Researcher: The target is a phosphohydrolase from Actinomycetes, or possibly one domain of it: MSGNLGAPQVAAASLHDIGYAPALAHTGFHPLDGARWLQDQGVEERLVCLVAHHTAALVEAQRRGLRAELEEFCFEDSEVTDALWYADLTSSPIGEAVDVDTRLGEILVRYGPGTVVFDSITQARPGLEAAVRRVEGRLAALNRR

The starting design is a 63-residue minibinder: MRRRRLRRVFRTAARTARYSKRYLRSGGAKAPPSLESVASYFFRVNPDLPYTKEEFLAFILKR

Predicted structure:
């Protein structure tokens, strides 16, 4: 497969926030709402699962009481997942490029301590930062060669 | 060659995430989205892709 069609992280990035669409917002948890809709549309299961679990969604799902529902979609521990999470974390809510620390800080300020989102990001932060470091390390290695 | 391809894949994924957020959160998705509308937006904001919208839809639908 030439070009970007053999790069599932690109396709997943295009689809990852679909669950924010008001007509799809059945639970209000967009990774799950998006994944369910994509599955109903006949989207490839790997892409559906990448969307379901994007950006450590399982941590927030647990705090929302939606863990069992999210676990109906397989989690993929891979460079593809890391790339998708990186792409998500380097994008502001209005779609501008940001660095990951700025993005995480903005989320923590917007939601405030004790909210589901704040607590979920705080809990997930080491895993999110590890994924980012892996991507940045790969990109740095590519630049040195 | 593999180095350049991988860099472009990461940059494309990040750019795609940014444009998806703009489309979905800016009110462009007031009506229920369709795969067609998502694909059309993706190709409007990424005009230099080496494949067509039809090829993208076939890829995500396993055709």
């Amino acid at each position: 497969m030439s070009g970007n069609l053999g790069a599932p992280q690109v396709a997943a990035a295009s689809l990852h926030d679909i669950g924010y669409a008001p007509a799809l917002a059945h639970t209000g948890f967009h990774p799950l709402d998006g994944a369910r809709w994509l599955q109903d549309q006949g989207v490839e299961e790997r892409l559906v699962c990448l969307v379901a679990h994007h950006t450590a969604a399982l941590v927030e799902a647990q705090r929302r009481g939606l863990r069992a529902e999210l676990e109906e979609f397989c989690f993929e521990d891979s460079e593809v997942t890391d790339a998708l999470w990186y792409a998500d974390l380097t994008s502001s809510p209005i779609g501008e490029a940001v660095d990951v620390d700025t993005r995480l800080g903005e989320i923590l300020v917007r939601y405030g301590p004790g909210t589901v989102v704040f607590d979920s990001i705080t809990q997930a932060r080491p895993g999110l930062e590890a994924a980012v470091r892996r991507v940045e390390g790969r990109l740095a290695a590519l630049n040195r060669r | 060659m593999r180095r350049r391809r991988l860099r472009r894949v990461f940059r494309t994924a990040a750019r795609t995430a940014r444009y998806s957020k703009r489309y979905l959160r800016s009110g462009g998705a007031k009506a229920p989205p369709s795969l067609e509308s998502v694909a059309s937006y993706f190709f409007r904001v990424n005009p230099d892709l080496p494949y067509t919208k039809e090829e993208f839809l076939a890829f995500i639908l396993k055709r």

How does it sit?

Modeller: Its long first helix runs from target Leu142, past Ala87, to Asp17 and Ile18. Two shorter helices cover the target's Trp37, Val43 and N-terminal region. All structures and outcomes here are computed predictions, not laboratory measurements.

Researcher: The first round is K21N+I60Y. What happens?

Modeller: Binder Lys21 forms salt bridges with target Asp17 and Asp88 and hydrogen-bonds to His16. Binder Ile60 meets target Leu47 and Glu44. The pair ranks far worse, with no reliable pose. Lost charge pairing or tyrosine's bulk could be responsible.

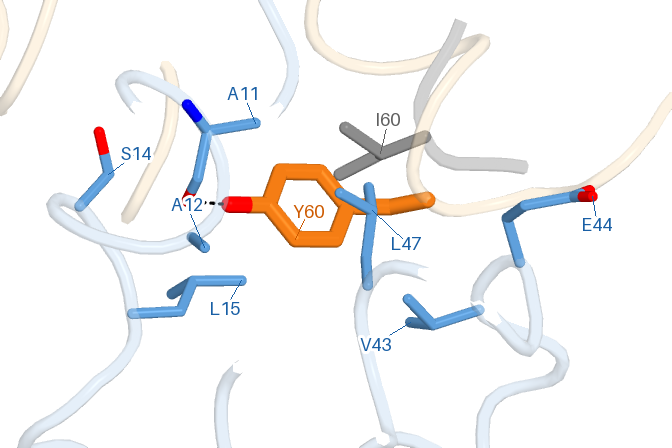
I60Y near target Val43, Glu44 and Leu47, with the old side chain gray, the new one orange and target residues blue. The close-ups each come from a single predicted structure, whose polar contacts are dashed; the text counts only contacts that most of the models share.

Researcher: What about V38L?

Modeller: Binder Val38 grazes target Ser14, Leu15 and Ile18. The swap ranks better and becomes the incumbent, the design that later swaps build on. Leucine only grazes the same residues, so the contacts don't explain the gain.

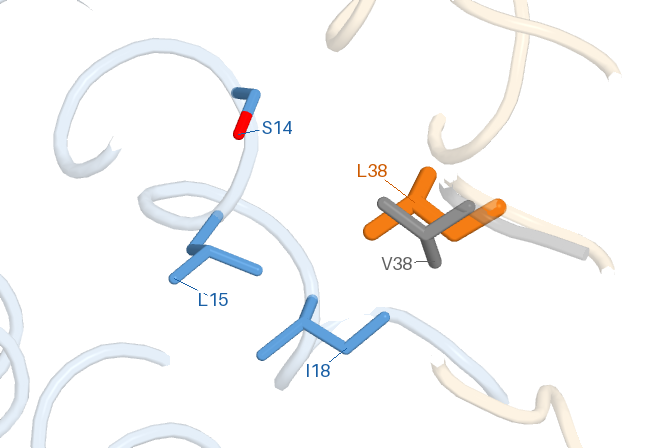
V38L beside target Ser14, Leu15 and Ile18.

Researcher: And A17S?

Modeller: Binder Ala17 rests on target Ala87. The swap is computed to be unfavorable. Serine merely brushes target Ala13 and His16, and binder Lys21 loses its hydrogen bond to that histidine. A hydroxyl may disturb this close fit.

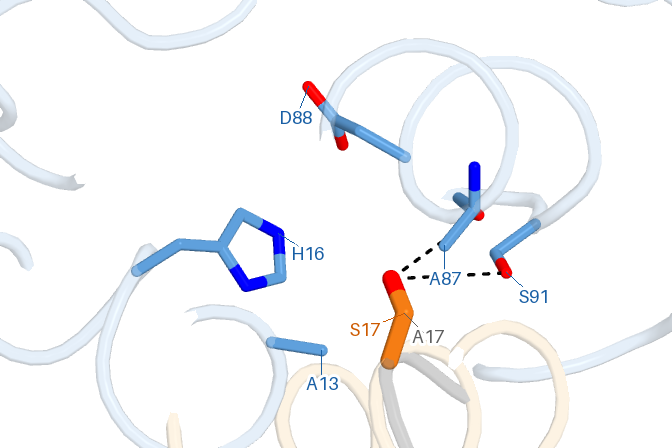
A17S among target Ala13, His16 and Ala87.

Researcher: How does S20G+E55R fare?

Modeller: Binder Ser20 hydrogen-bonds to the backbone of target Ser14, while binder Glu55 hardly reaches the target's Met1. Together they rank worse. Arginine finds target Leu5, but glycine makes no lasting contact and may also loosen the helix.

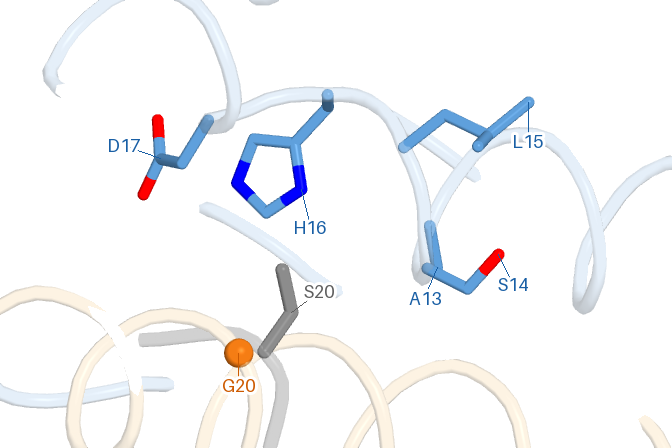
S20G near target Ser14 and His16.

Researcher: What does F42Y do?

Modeller: Binder Phe42 lies against target Ser14. Tyrosine ranks worse and keeps no stable contact, suggesting that its added hydroxyl is poorly accommodated.

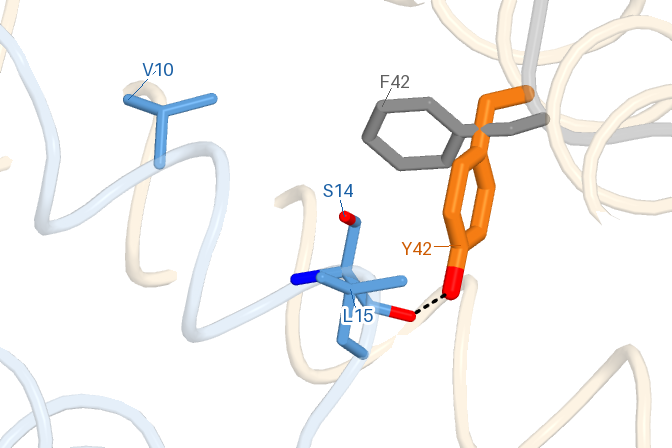
F42Y near target Val10, Ser14 and Leu15.

Researcher: And R3A+F42L?

Modeller: Binder Arg3 touches target Leu142 but sits near the like-charged Arg145, and binder Phe42 is on target Ser14. This pair is computed to be favorable and takes over as incumbent. Both packing contacts survive. Relief of repulsion, an easier fit for leucine, or both could account for it.

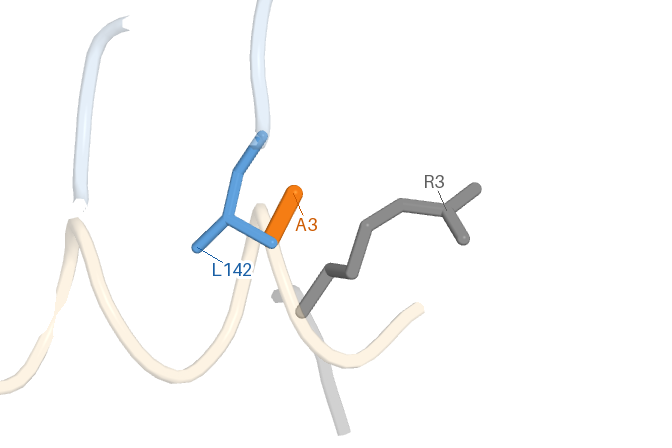
R3A beside target Leu142.

Researcher: What comes of F10L?

Modeller: Binder Phe10 occupies a hydrophobic patch of target Ala83, Val135 and Leu139. The ranking is about level, so the incumbent stays. Leucine reaches all three, implying that an aromatic ring is optional.

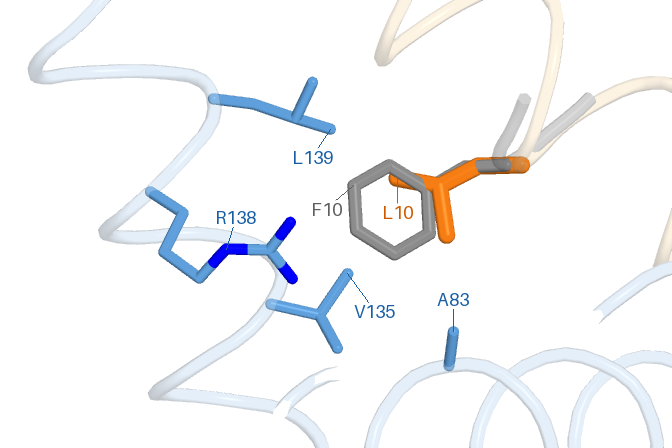
F10L against target Ala83, Val135 and Leu139.

Researcher: What about F10H+L35D?

Modeller: Binder Phe10 covers that patch, and binder Leu35 nestles against target Trp37 and Val43. The result ranks far worse. Histidine retains the contacts, while aspartate loses them. Both bring polarity to greasy surfaces, where shedding water is probably costly, so neither can be singled out.

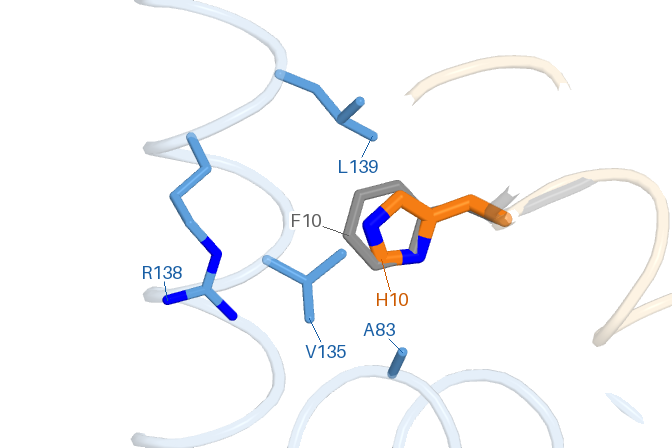
F10H against target Ala83, Val135 and Leu139.

Researcher: How does L24A do?

Modeller: Binder Leu24 leans on target Asp17 and Ile18. Shortening it is computed to be unfavorable. Alanine only skims them, likely leaving too little side chain to cover this surface.

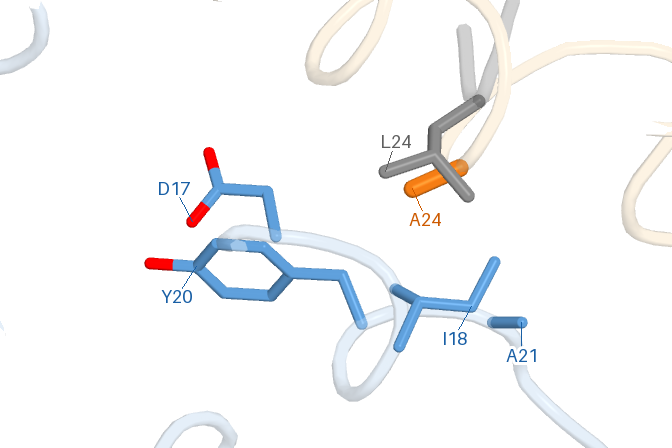
L24A near target Asp17 and Ile18.

Researcher: And A17S on the present incumbent?

Modeller: Binder Ala17 still sits on target Ala87. This time the swap ranks far worse. Serine hydrogen-bonds to target His16 and the backbone of Ala13, while binder Lys21 again loses its bond to His16. New hydrogen bonds apparently need not pay off when they unsettle existing ones.

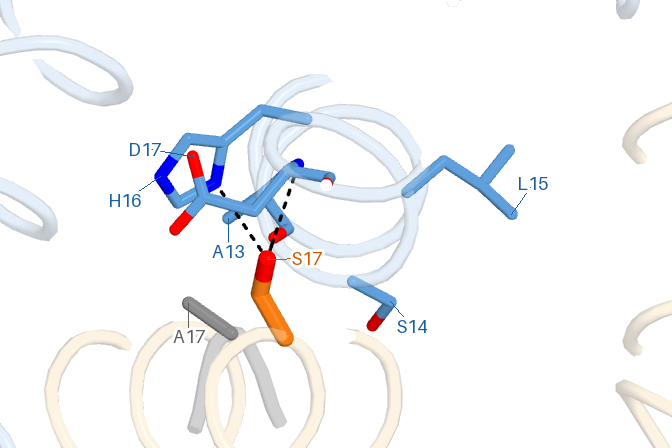
A17S near target Ala13 and His16, with the old binder laid onto the new pose.

Researcher: What happens with L35M?

Modeller: Binder Leu35 spans target Trp37 and Val43. Methionine ranks worse. It keeps Trp37 and reaches Leu15 and Leu38, but gives up Val43. Shape seems to matter here as well as hydrophobicity.

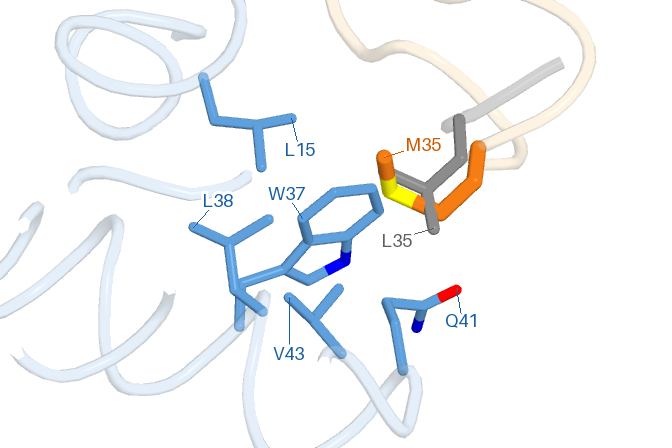
L35M among target Leu15, Trp37, Leu38 and Val43.

Researcher: And P33E+L35I?

Modeller: Binder Pro33 fits against target Ile18, Ala21 and Leu24, with binder Leu35 on target Trp37 and Val43. The combination is computed to be strongly unfavorable. Isoleucine keeps both partners and adds a backbone hydrogen bond to target Gln41, whereas glutamate has no consistent contact. Losing a rigid, nonpolar proline is a plausible cause, though isoleucine may contribute.

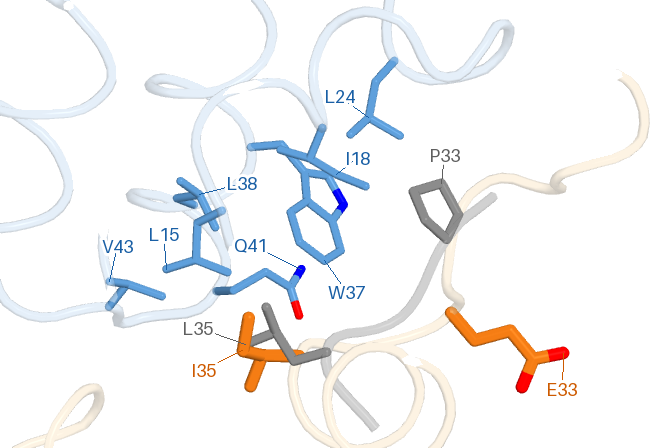
P33E and L35I near target Ile18, Leu24, Trp37 and Val43.

Researcher: Where does R18V+I60L land?

Modeller: Binder Arg18 stretches over target Ser91, Gly95, Glu96 and Ala97. Binder Ile60 touches target Leu47 and shares a backbone hydrogen bond with Glu44. The pair ranks worse. Valine retains only Gly95, while leucine keeps the backbone bond but shifts to Ala11 and Leu15. Either the shorter reach or the shifted packing could be costly.

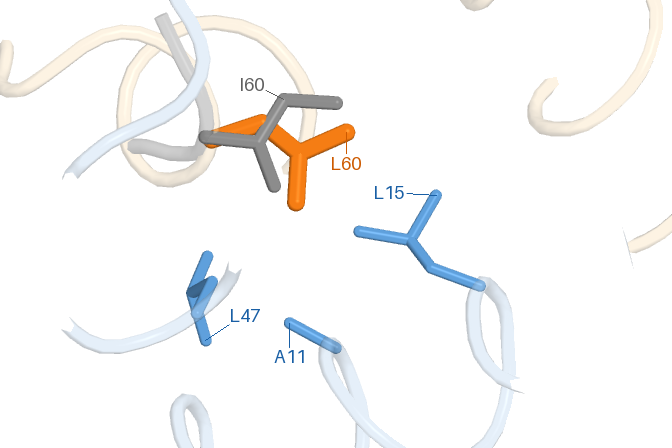
I60L near target Ala11, Leu15 and Leu47.

Researcher: What about A14V+A39I?

Modeller: Binder Ala14 touches target Ala87, and binder Ala39 has no regular partner. The pair ranks better and is the new incumbent. Valine stays on Ala87, and isoleucine just reaches target Ser14. Binder Arg18 gains hydrogen bonds to target Ser91 and the backbone of Thr90, although binder Ala17 leaves Ala87. Extra nonpolar bulk may settle the pose, but the swaps' shares are unknown.

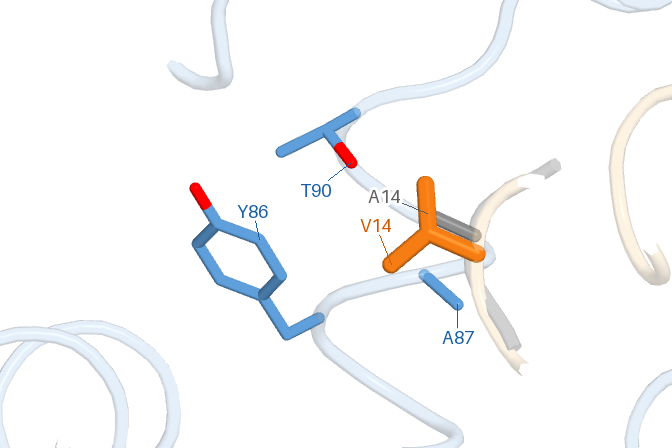
A14V beside target Tyr86, Ala87 and Thr90.

Researcher: And L38N+I39S?

Modeller: Binder Leu38 lightly touches target Ser14, Leu15 and Ile18, and binder Ile39 brushes that serine. The change is computed to be unfavorable. Asparagine hydrogen-bonds to the backbone of target Ser14, while the new serine loses touch. These positions may support the fit through nonpolar packing that one hydrogen bond cannot replace.

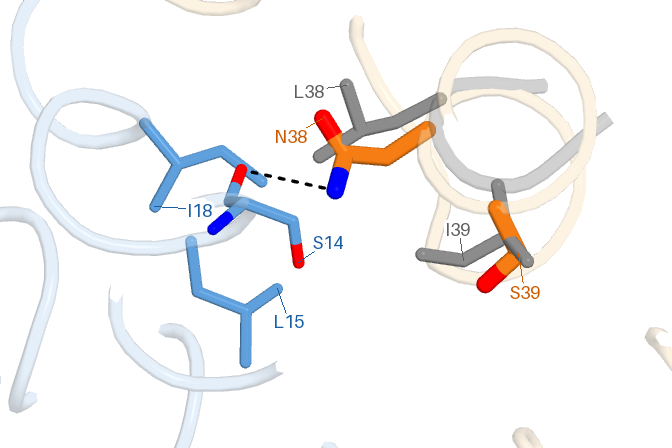
L38N and I39S near target Ser14, Leu15 and Ile18.

Researcher: How about F10L+G28Y?

Modeller: Binder Phe10 now contacts target Tyr86, Val135 and Leu139, while binder Gly28 has no persistent contact. The ranking hardly moves, and the incumbent holds. Leucine trades Tyr86 for Ala83, again appearing adequate for the patch, and the new tyrosine finds no partner.

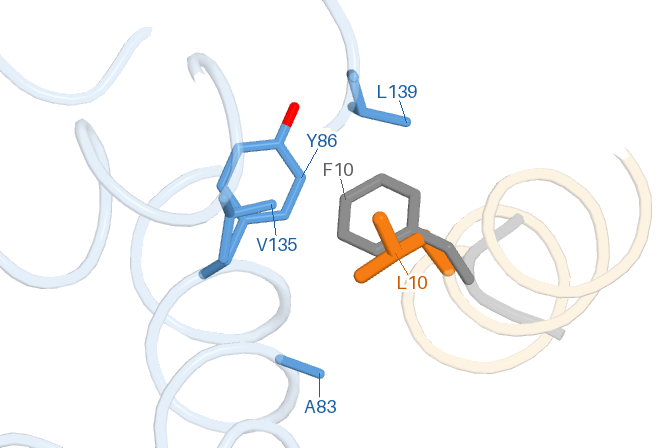
F10L among target Ala83, Tyr86, Val135 and Leu139.

Researcher: What does L49Y+Y51E give?

Modeller: Binder Leu49 scarcely meets target Val10. Binder Tyr51 lies on target Ala7 and Val10 and hydrogen-bonds to the backbone of Leu5. This design ranks worse. The new tyrosine engages target Val10 and Ser14, but glutamate only grazes Leu5 and Gly6. The added ring probably cannot compensate for the lost one.

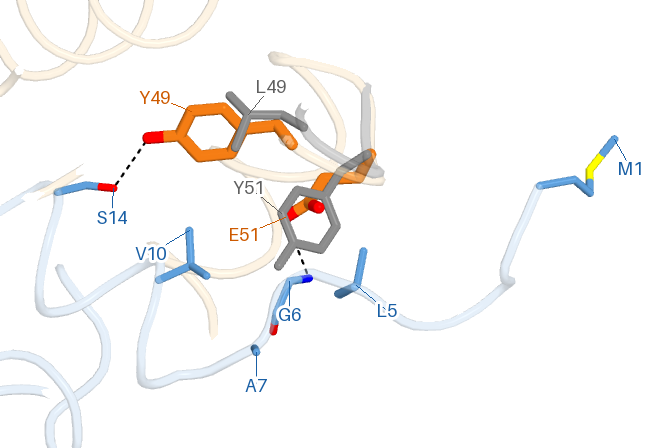
L49Y and Y51E near target Leu5, Ala7, Val10 and Ser14.

Researcher: And F59Y+L61I?

Modeller: Binder Phe59 covers target Ala7, Pro8, Ala11 and Leu47, and binder Leu61 touches target Val43. The pair ranks about the same and is not kept. Tyrosine preserves the ring's contacts. Isoleucine packs more loosely, perhaps offset by a new backbone hydrogen bond between binder Lys62 and target Gly42.

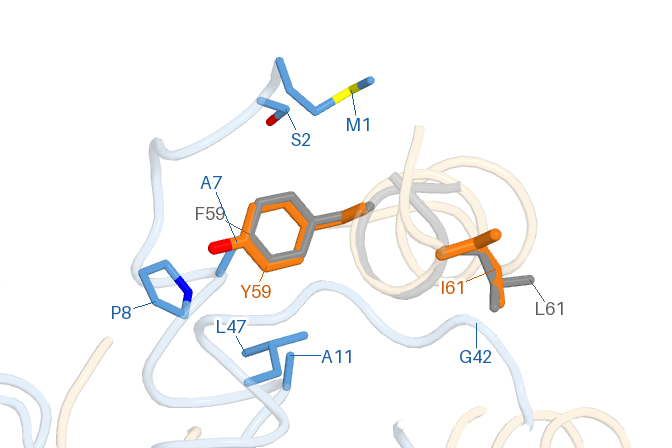
F59Y and L61I near target Ala7, Pro8, Gly42 and Leu47.

Researcher: Which design comes out best overall?

Modeller: The one carrying R3A+A14V+V38L+A39I+F42L. It ranks far better than the start, with a confidently predicted interface.

Its sequence is: MRARRLRRVFRTAVRTARYSKRYLRSGGAKAPPSLESLISYLFRVNPDLPYTKEEFLAFILKR

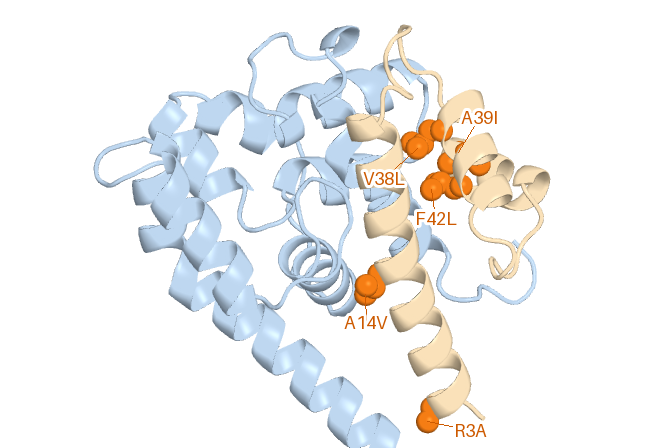
The final complex, with the target pale blue, the binder pale orange and side chains that differ from the start as orange spheres.

Researcher: So what does this target want from a binder?

Modeller: The predictions favor well-fitted nonpolar side chains around a polar center. The binder does well with phenylalanine or leucine at 10 against target Val135 and Leu139, leucine at 24 against target Ile18, and leucine at 35 against target Trp37 and Val43. Alanine at 17 and leucine at 38 are also preferred.

Paired swaps give less certain support for the rest. The binder's polar anchors appear to be Lys21 at target Asp17 and Asp88, Arg18 along the target's Ser91 loop, and Ser20 at target Ser14. Its Pro33, Tyr51, Ile60 and an aromatic ring at 59 supply further packing, and the favored design has Ala3, Val14, Ile39 and Leu42.

On the binder, the predictions argue against serine at 17, alanine at 24, methionine at 35 and tyrosine at 42, and more broadly against trading nonpolar packing for a charge or an isolated hydrogen bond.